Client: How does a minibinder grip a patch of strands and loops where glutamines and lysines, both at home in water, surround a few nonpolar side chains? The target is translation initiation factor SUI1 from Pleistophoridae, possibly just one domain.

Target sequence: MSHELTPMDNEKQIHVRIQQIYGKKKVTTITGIEDEMITDILKELRRKLSCGGNLSKDKKVVQLQGDYSFSIGDVLGRMLGDVKIVVHGKK

Starting binder: NNVSEDEEGVSPEERRLMRRLMRTLEEYIKTYEKYAKGRSKKLKKRLERLKKEIVELMKKSKYPLLETFPKAPEMSVEEFSSMARFLLSALRN

The predicted pose of the binder on its target:
Amino acid sequence: MSHELTPMDNEKQIHVRIQQIYGKKKVTTITGIEDEMITDILKELRRKLSCGGNLSKDKKVVQLQGDYSFSIGDVLGRMLGDVKIVVHGKK
Amino acid sequence: NNVSEDEEGVSPEERRLMRRLMRTLEEYIKTYEKYAKGRSKKLKKRLERLKKEIVELMKKSKYPLLETFPKAPEMSVEEFSSMARFLLSALRN
């Protein structure tokens, strides 16, 4: 039950944010994915969600075309397993 | 074929700005393809100028584009090309 919650050394927390970019168009932004996994995770997300995707500078931020706030927890949980996923800014 | 007000609640001025942003992104992407085939100082200078124009258009928007792409002004021409392709697709769809 007890997981390591070391603030400085624990990067096992994934954050998801939804941002409006034009009219009703949205981008889903994901941070916290480990560097060695991030490219494979982006490829699988694009395939499973049939969406455009991007890696930002330093390959630390995944961006997806669309609003996946409702589905992203399940999809990421199946790929990553034991990781905490926080979805921010829901309306 | 744009009406004065649309169903997404976008003003005519904002829609005009977005059309200009999309056209400038297209020009960046096309220029980058030439640059990737045969790098030259002239093409890199053009890419830097186009990047500046795109960033200025993003600043003028009522939408938080720079919050979505906060590193855009600092990106290399290579990184910016990836972002430009994604942003263009996201604005169209």

Consultant: It must cover the nonpolar surface while leaving polar groups with partners or water. Every structure and outcome here comes from computation, with no measurement behind it. We compare each design with the reference, the best so far.

Client: What about P73K? The binder's loop residue Pro73 has no steady target contact.

Consultant: Predicted binding is stronger, so this becomes the reference. Lys73 makes no steady contact either, leaving the gain unexplained.

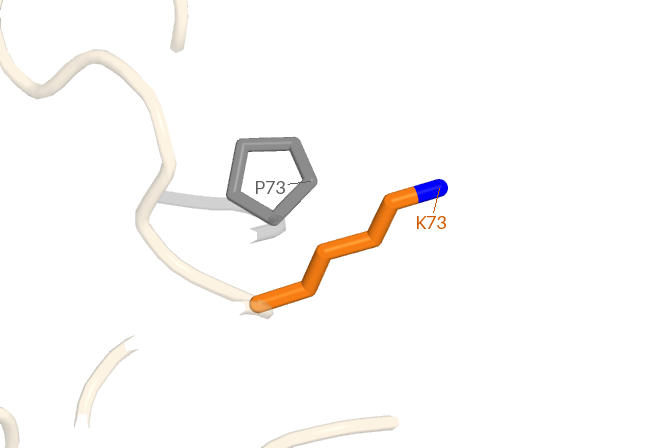
P73K, with no target residue near enough to draw; close-ups show old side chains gray, new ones orange and target residues blue. Throughout, dashed lines are the polar contacts of just the one model drawn; the text follows the consensus of the predictions, so the two can differ.

Client: And L87F? Leu87, in the binder's third helix, grazes target Ile21.

Consultant: It underperforms badly in silico. Phe87 holds no steady target contact; perhaps the ring disturbs the binder's own packing.

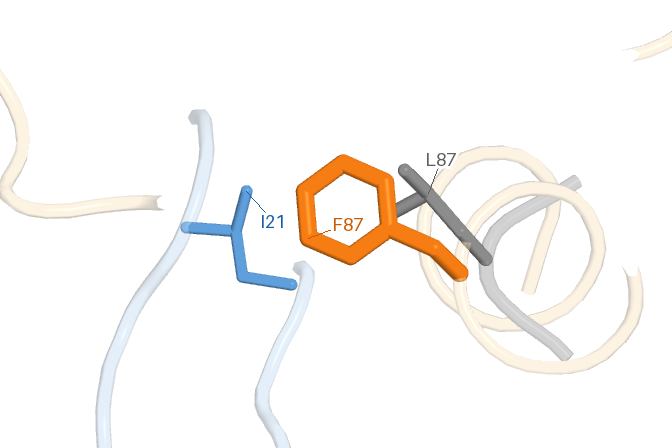
L87F with target Ile21.

Client: T68I/K71D changes two binder loop residues. Thr68 lies against target Gln19 and hydrogen-bonds through its backbone to Gln63, while Lys71 brushes target Lys57.

Consultant: The pair is predicted to stabilize the complex, and both swaps join the reference. Ile68 keeps threonine's contacts, and Asp71 settles against Lys57. An acid plausibly suits that lysine better than another positive charge, but neither swap can take the credit alone.

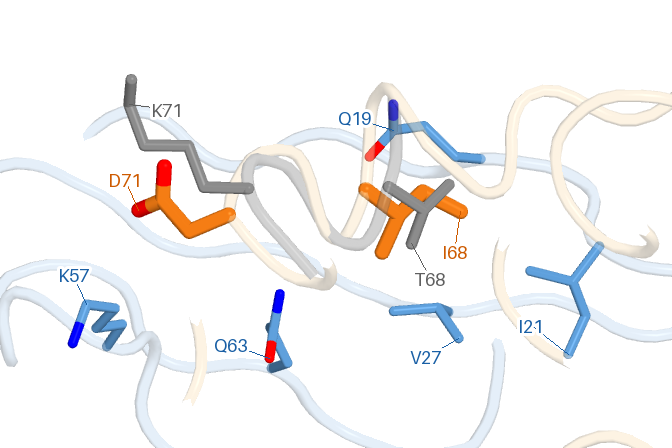
T68I/K71D with target Gln19, Ile21, Val27, Lys57 and Gln63.

Client: What does A90N do? Ala90, in the third helix, lightly touches target Ile21, Lys25, Val27 and Gln65.

Consultant: It is predicted to be harmful. Asn90 presses against Ile21 and Gln65, while binder Leu91 loses Ile21. A larger side chain may crowd this spot.

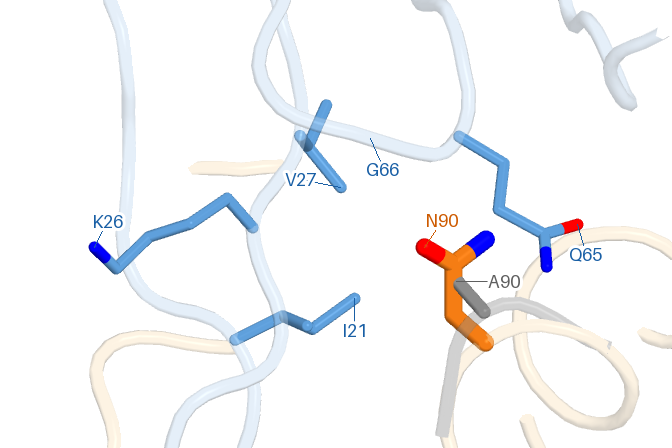
A90N with target Ile21, Lys26, Val27, Gln65 and Gly66.

Client: How about E5Q? Glu5, in the binder's opening loop, skims target Lys24.

Consultant: Predicted binding is essentially unchanged, so the reference stands. Gln5 skims Lys24 too, suggesting that this charge matters little.

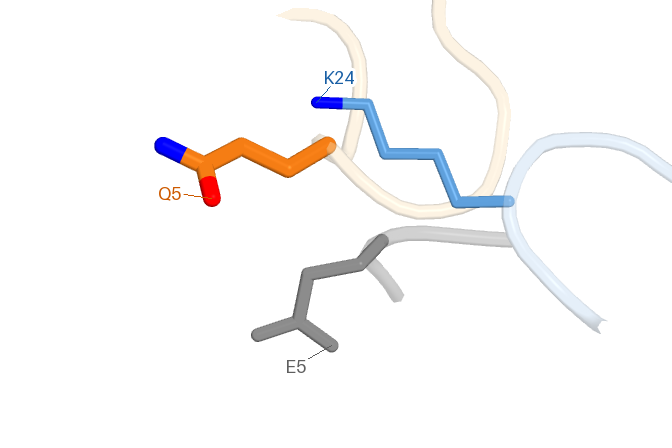
E5Q with target Lys24.

Client: Consider F69Q/M75K. In the binder's loop, Phe69 rests on target Gln63, and Met75 on target Lys57.

Consultant: Predicted binding is much weaker. Gln69 hydrogen-bonds to Gln63, Lys75 hardly reaches Lys57, and binder Asp71 loses that lysine. Removing the ring or adding positive charge near Lys57 could each be costly.

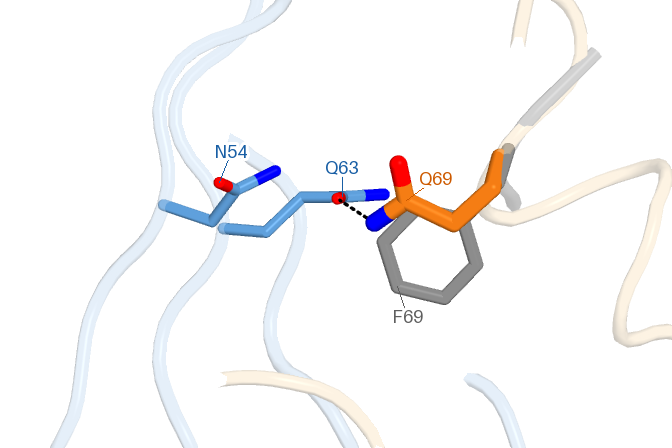
F69Q with target Asn54 and Gln63.

Client: And P64G/S89N? The binder's loop residue Pro64 grazes target Gln20; Ser89, in the third helix, hydrogen-bonds to target Gln65.

Consultant: Together they are predicted to be harmless, but no improvement, and neither is kept. Gly64 has no steady contact, while Asn89 preserves the bond to Gln65, which may be all that position needs.

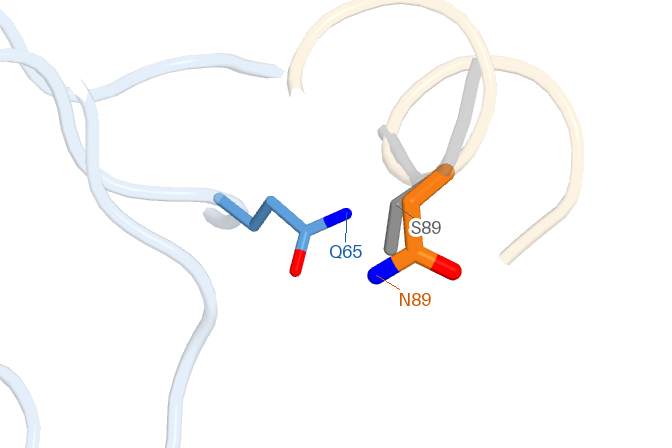
S89N with target Gln65.

Client: What happens with D71Y/E79D? Binder Asp71 contacts target Lys57, and Glu79, in the third helix, forms a salt bridge with it.

Consultant: This design underperforms in silico. Tyr71 still lies against Lys57, but Asp79 scarcely reaches it and the bridge disappears. Shortening one acid and removing the other probably leaves the lysine less well partnered, though their effects cannot be separated.

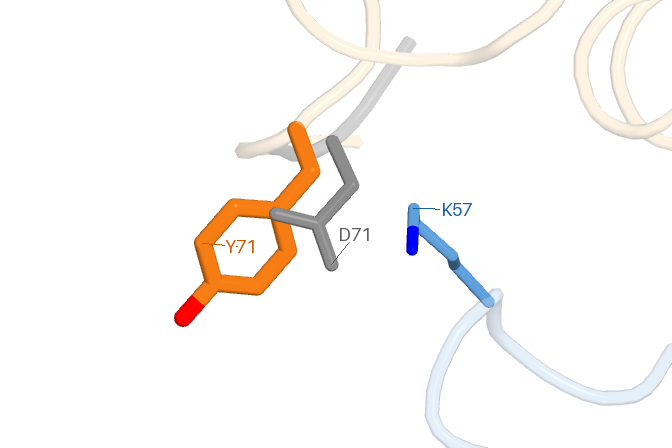
D71Y with target Lys57.

Client: Does E74R matter? The binder's loop residue Glu74 just brushes target Lys57.

Consultant: In silico it performs about like the reference, which stays. Arg74 is equally peripheral, probably too loosely engaged for the charge reversal to count.

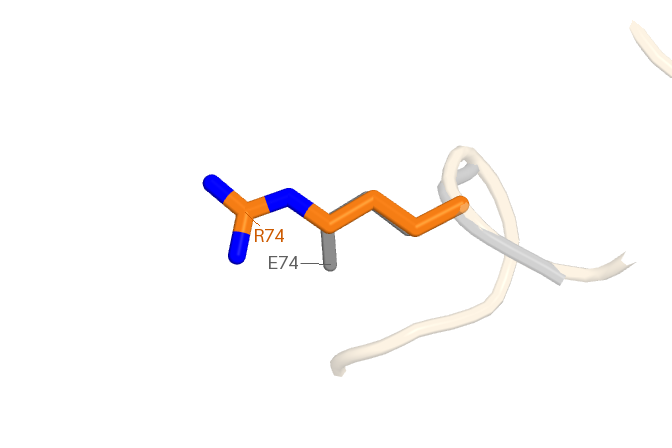
E74R, with no target residue near enough to draw.

Client: What about L91H? Leu91, in the binder's third helix, sits against target Ile21 and Tyr22.

Consultant: The swap is predicted to destabilize the complex. His91 keeps Tyr22 and makes a backbone hydrogen bond to target Lys25, but loses Ile21. Leucine's nonpolar branches likely suit this hydrophobic pair better than a polar ring.

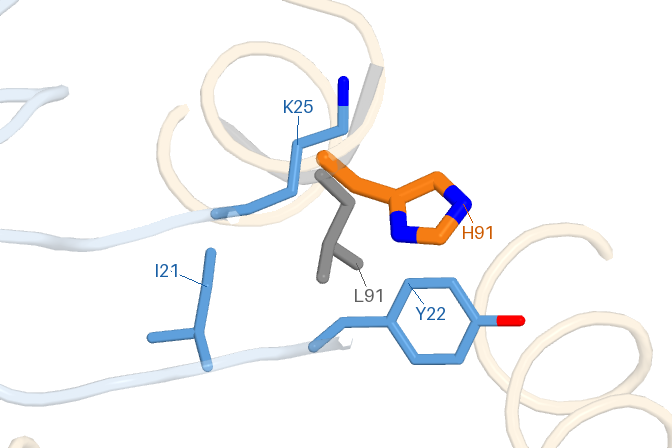
L91H with target Ile21, Tyr22 and Lys25.

Client: And F69T, at the binder phenylalanine resting on target Gln63?

Consultant: Predicted binding weakens. Thr69 has no steady target contact, presumably being too short to cover what the ring covers.

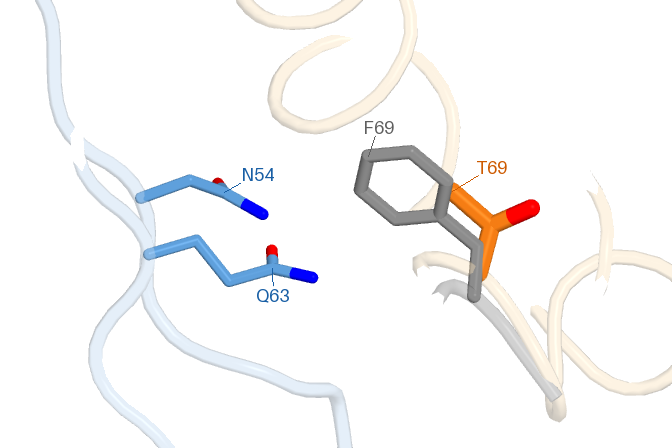
F69T with target Asn54 and Gln63.

Client: Take E8L/A90R. Glu8, in the binder's opening loop, has no steady contact; Ala90 skims target Ile21, Lys25, Val27 and Gln65.

Consultant: The combination is predicted to be very harmful. Leu8 reaches target Lys24. Arg90 contacts Ile21, Lys25 and Gln65 and hydrogen-bonds to the target's Lys26 backbone, but brings its positive charge near Lys25. Binder Leu91 again loses Ile21. Crowding and repulsion are plausible, though Leu8 may contribute.

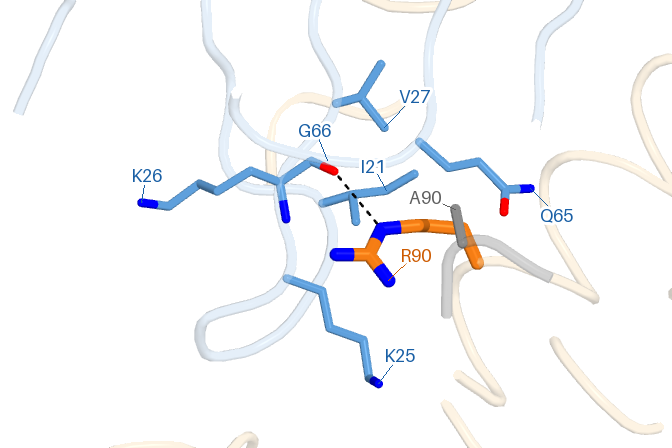
A90R with target Ile21, Lys25, Lys26, Val27, Gln65 and Gly66.

Client: How does M83F fare? Met83, in the binder's third helix, grazes target Asn54.

Consultant: It outperforms the reference in silico and replaces it. Phe83 itself only grazes Asn54. Elsewhere, binder Phe69 gains target Val27, Asp71 hydrogen-bonds to the Lys57 backbone, and Glu8 meets Lys24, while the Asp6 contact with target Lys25 and the Ile68 backbone bond to target Gln63 vanish. The ring may help indirectly, by repositioning the neighboring loop.

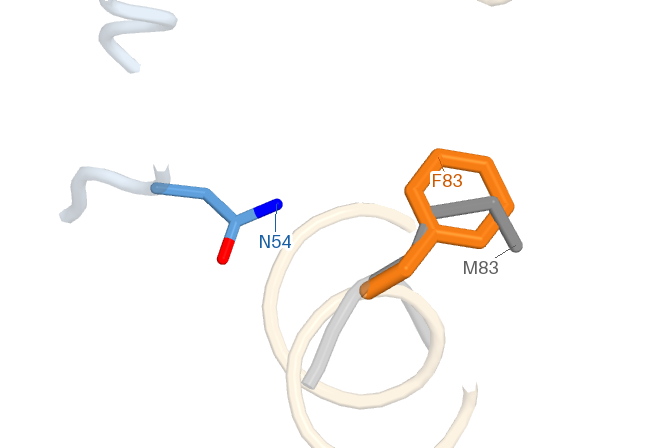
M83F with target Asn54.

Client: And S61Y? The binder's loop residue Ser61 has no steady target contact.

Consultant: Predicted binding is weaker. Tyr61 reaches target Tyr22, but binder Leu91 loses that ring, and binder Tyr63 trades its hydrogen bond to the target's Gly23 backbone for one to Gln20. The newcomer seems to displace useful contacts.

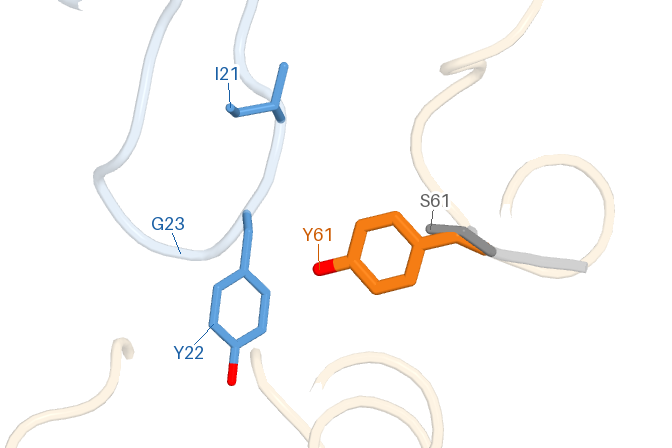
S61Y with target Ile21, Tyr22 and Gly23.

Client: What of E74K/A90I? In the current reference, binder Glu74 lies against target Lys57, and Ala90 against target Gln65.

Consultant: They are predicted to destabilize the complex severely. Lys74 stays beside Lys57, and Ile90 contacts target Ile21, Val27 and Gln65. However, binder Leu91 loses Ile21, Phe69 loses Val27, and Glu79 loses Lys57. All three larger residues at 90 accompany that Leu91 loss, suggesting crowding, although Lys74 could share the blame.

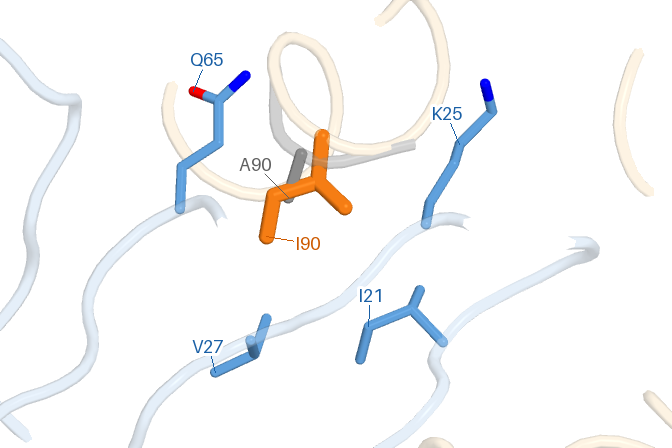
A90I with target Ile21, Lys25, Val27 and Gln65.

Client: How about V10L? Val10, in the binder's opening loop, leans on target Tyr22.

Consultant: It is predicted to be harmless, without a gain, so valine stays. Leu10 only brushes Tyr22, but binder Asp6 and Met22 now meet that ring, perhaps compensating.

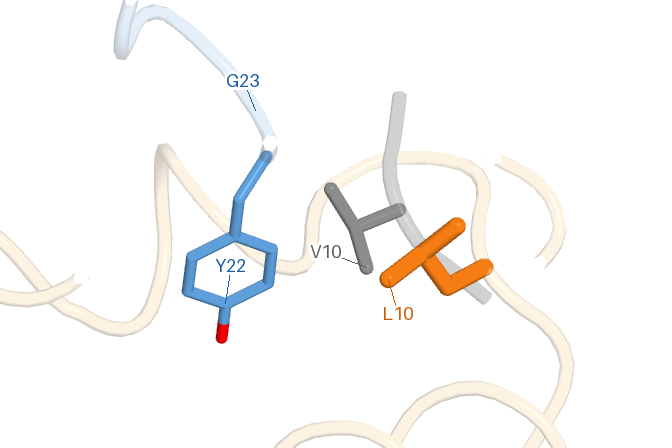
V10L with target Tyr22 and Gly23.

Client: And F86Y/L91E? Phe86, in the binder's third helix, spans target Val27, Gly52, Gly53, Asn54, Gln63, Leu64 and Gln65. Leu91 covers target Ile21 and Tyr22.

Consultant: The pair underperforms drastically in silico. The prediction finds no reliable bound arrangement, so new contacts cannot be described. A hydroxyl in a snug site or a charge against nonpolar residues could each be responsible.

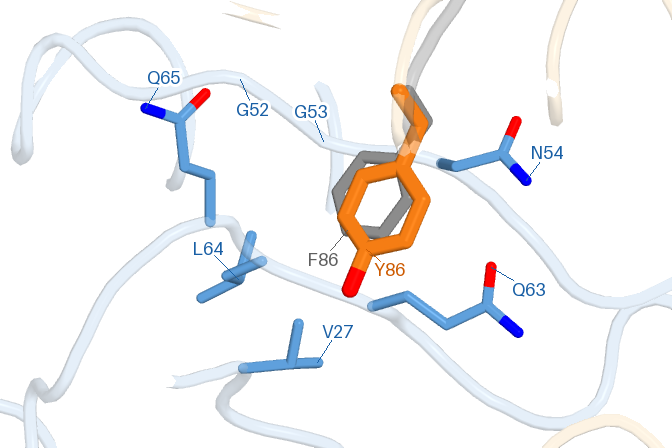
F86Y, overlaid on the reference pose, with target Val27, Gly52, Gly53, Asn54, Gln63, Leu64 and Gln65.

Client: What does F69N do, now that binder Phe69 touches both Val27 and Gln63 on the target?

Consultant: Predicted binding falls sharply. Asn69 hydrogen-bonds to Gln63 but loses Val27, while binder Ile68 loses target Gln19 and Asp71 its bond to the Lys57 backbone. All three smaller, polar replacements suggest that the ring's broad surface matters more here than a hydrogen bond.

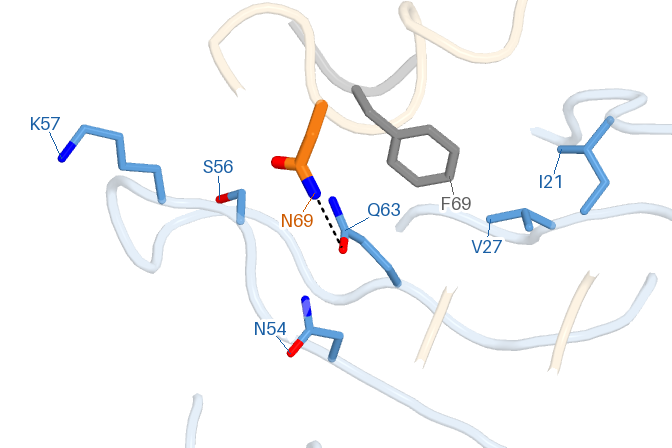
F69N with target Ile21, Val27, Asn54, Ser56, Lys57 and Gln63.

Client: And I68W/E74L? Binder Ile68 rests on target Gln19, and Glu74 on target Lys57.

Consultant: This is predicted to be strongly harmful. Trp68 keeps Gln19 and adds a hydrogen bond to it, and Leu74 still touches Lys57, but binder Glu79 loses that lysine and Glu8 loses target Lys24. Tryptophan's bulk may shift the loop, though neither swap is isolated.

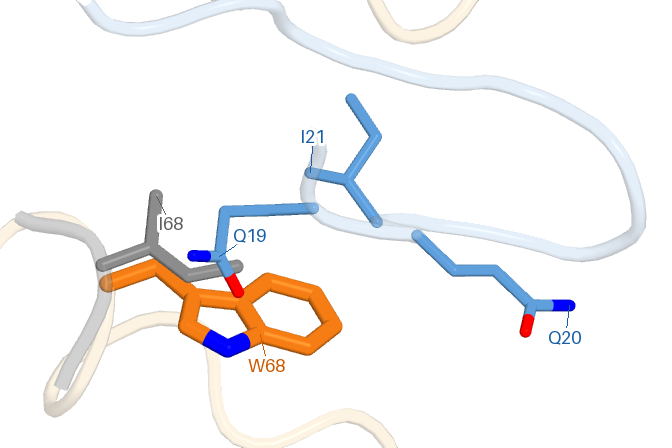
I68W with target Gln19, Gln20 and Ile21.

Client: Which design comes out best overall?

Consultant: The one carrying T68I/K71D/P73K/M83F. Its predicted binding is much stronger than the starting binder's, and its interface is modelled with confidence.

Final binder: NNVSEDEEGVSPEERRLMRRLMRTLEEYIKTYEKYAKGRSKKLKKRLERLKKEIVELMKKSKYPLLEIFPDAKEMSVEEFSSFARFLLSALRN

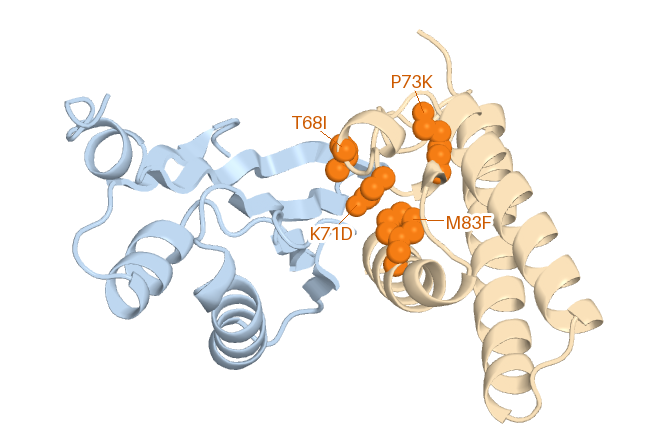
The final complex, with the target pale blue, the binder pale orange and side chains that differ from the start as orange spheres.

Client: So what does this target want from a binder?

Consultant: The predictions favor a nonpolar center with polar partners around it. Binder Phe86 spreads over the target surface around Gly53 and Val27, though it is never changed alone. Position 69 wants a broad ring against Val27 and Gln63, and position 91 a nonpolar side chain like leucine against Ile21 and Tyr22. Binder Tyr63, Leu65, Val10 and Met18 also cover that target pair.

At the rim, the favored design gives target Lys57 acidic partners, Asp71 and the longer Glu79, and offers target Gln65 a small hydrogen-bonding residue at 89. Binder Lys73 and Phe83 are predicted to help despite little or no direct contact.

The predictions argue for keeping alanine at 90 and leucine at 87, and against polar replacements at 69 or 91 and a bulky ring at 61. Extra positive charge close to the target's lysines is suspect, although Arg74 is tolerated. A new contact or hydrogen bond tends not to pay when it costs existing packing.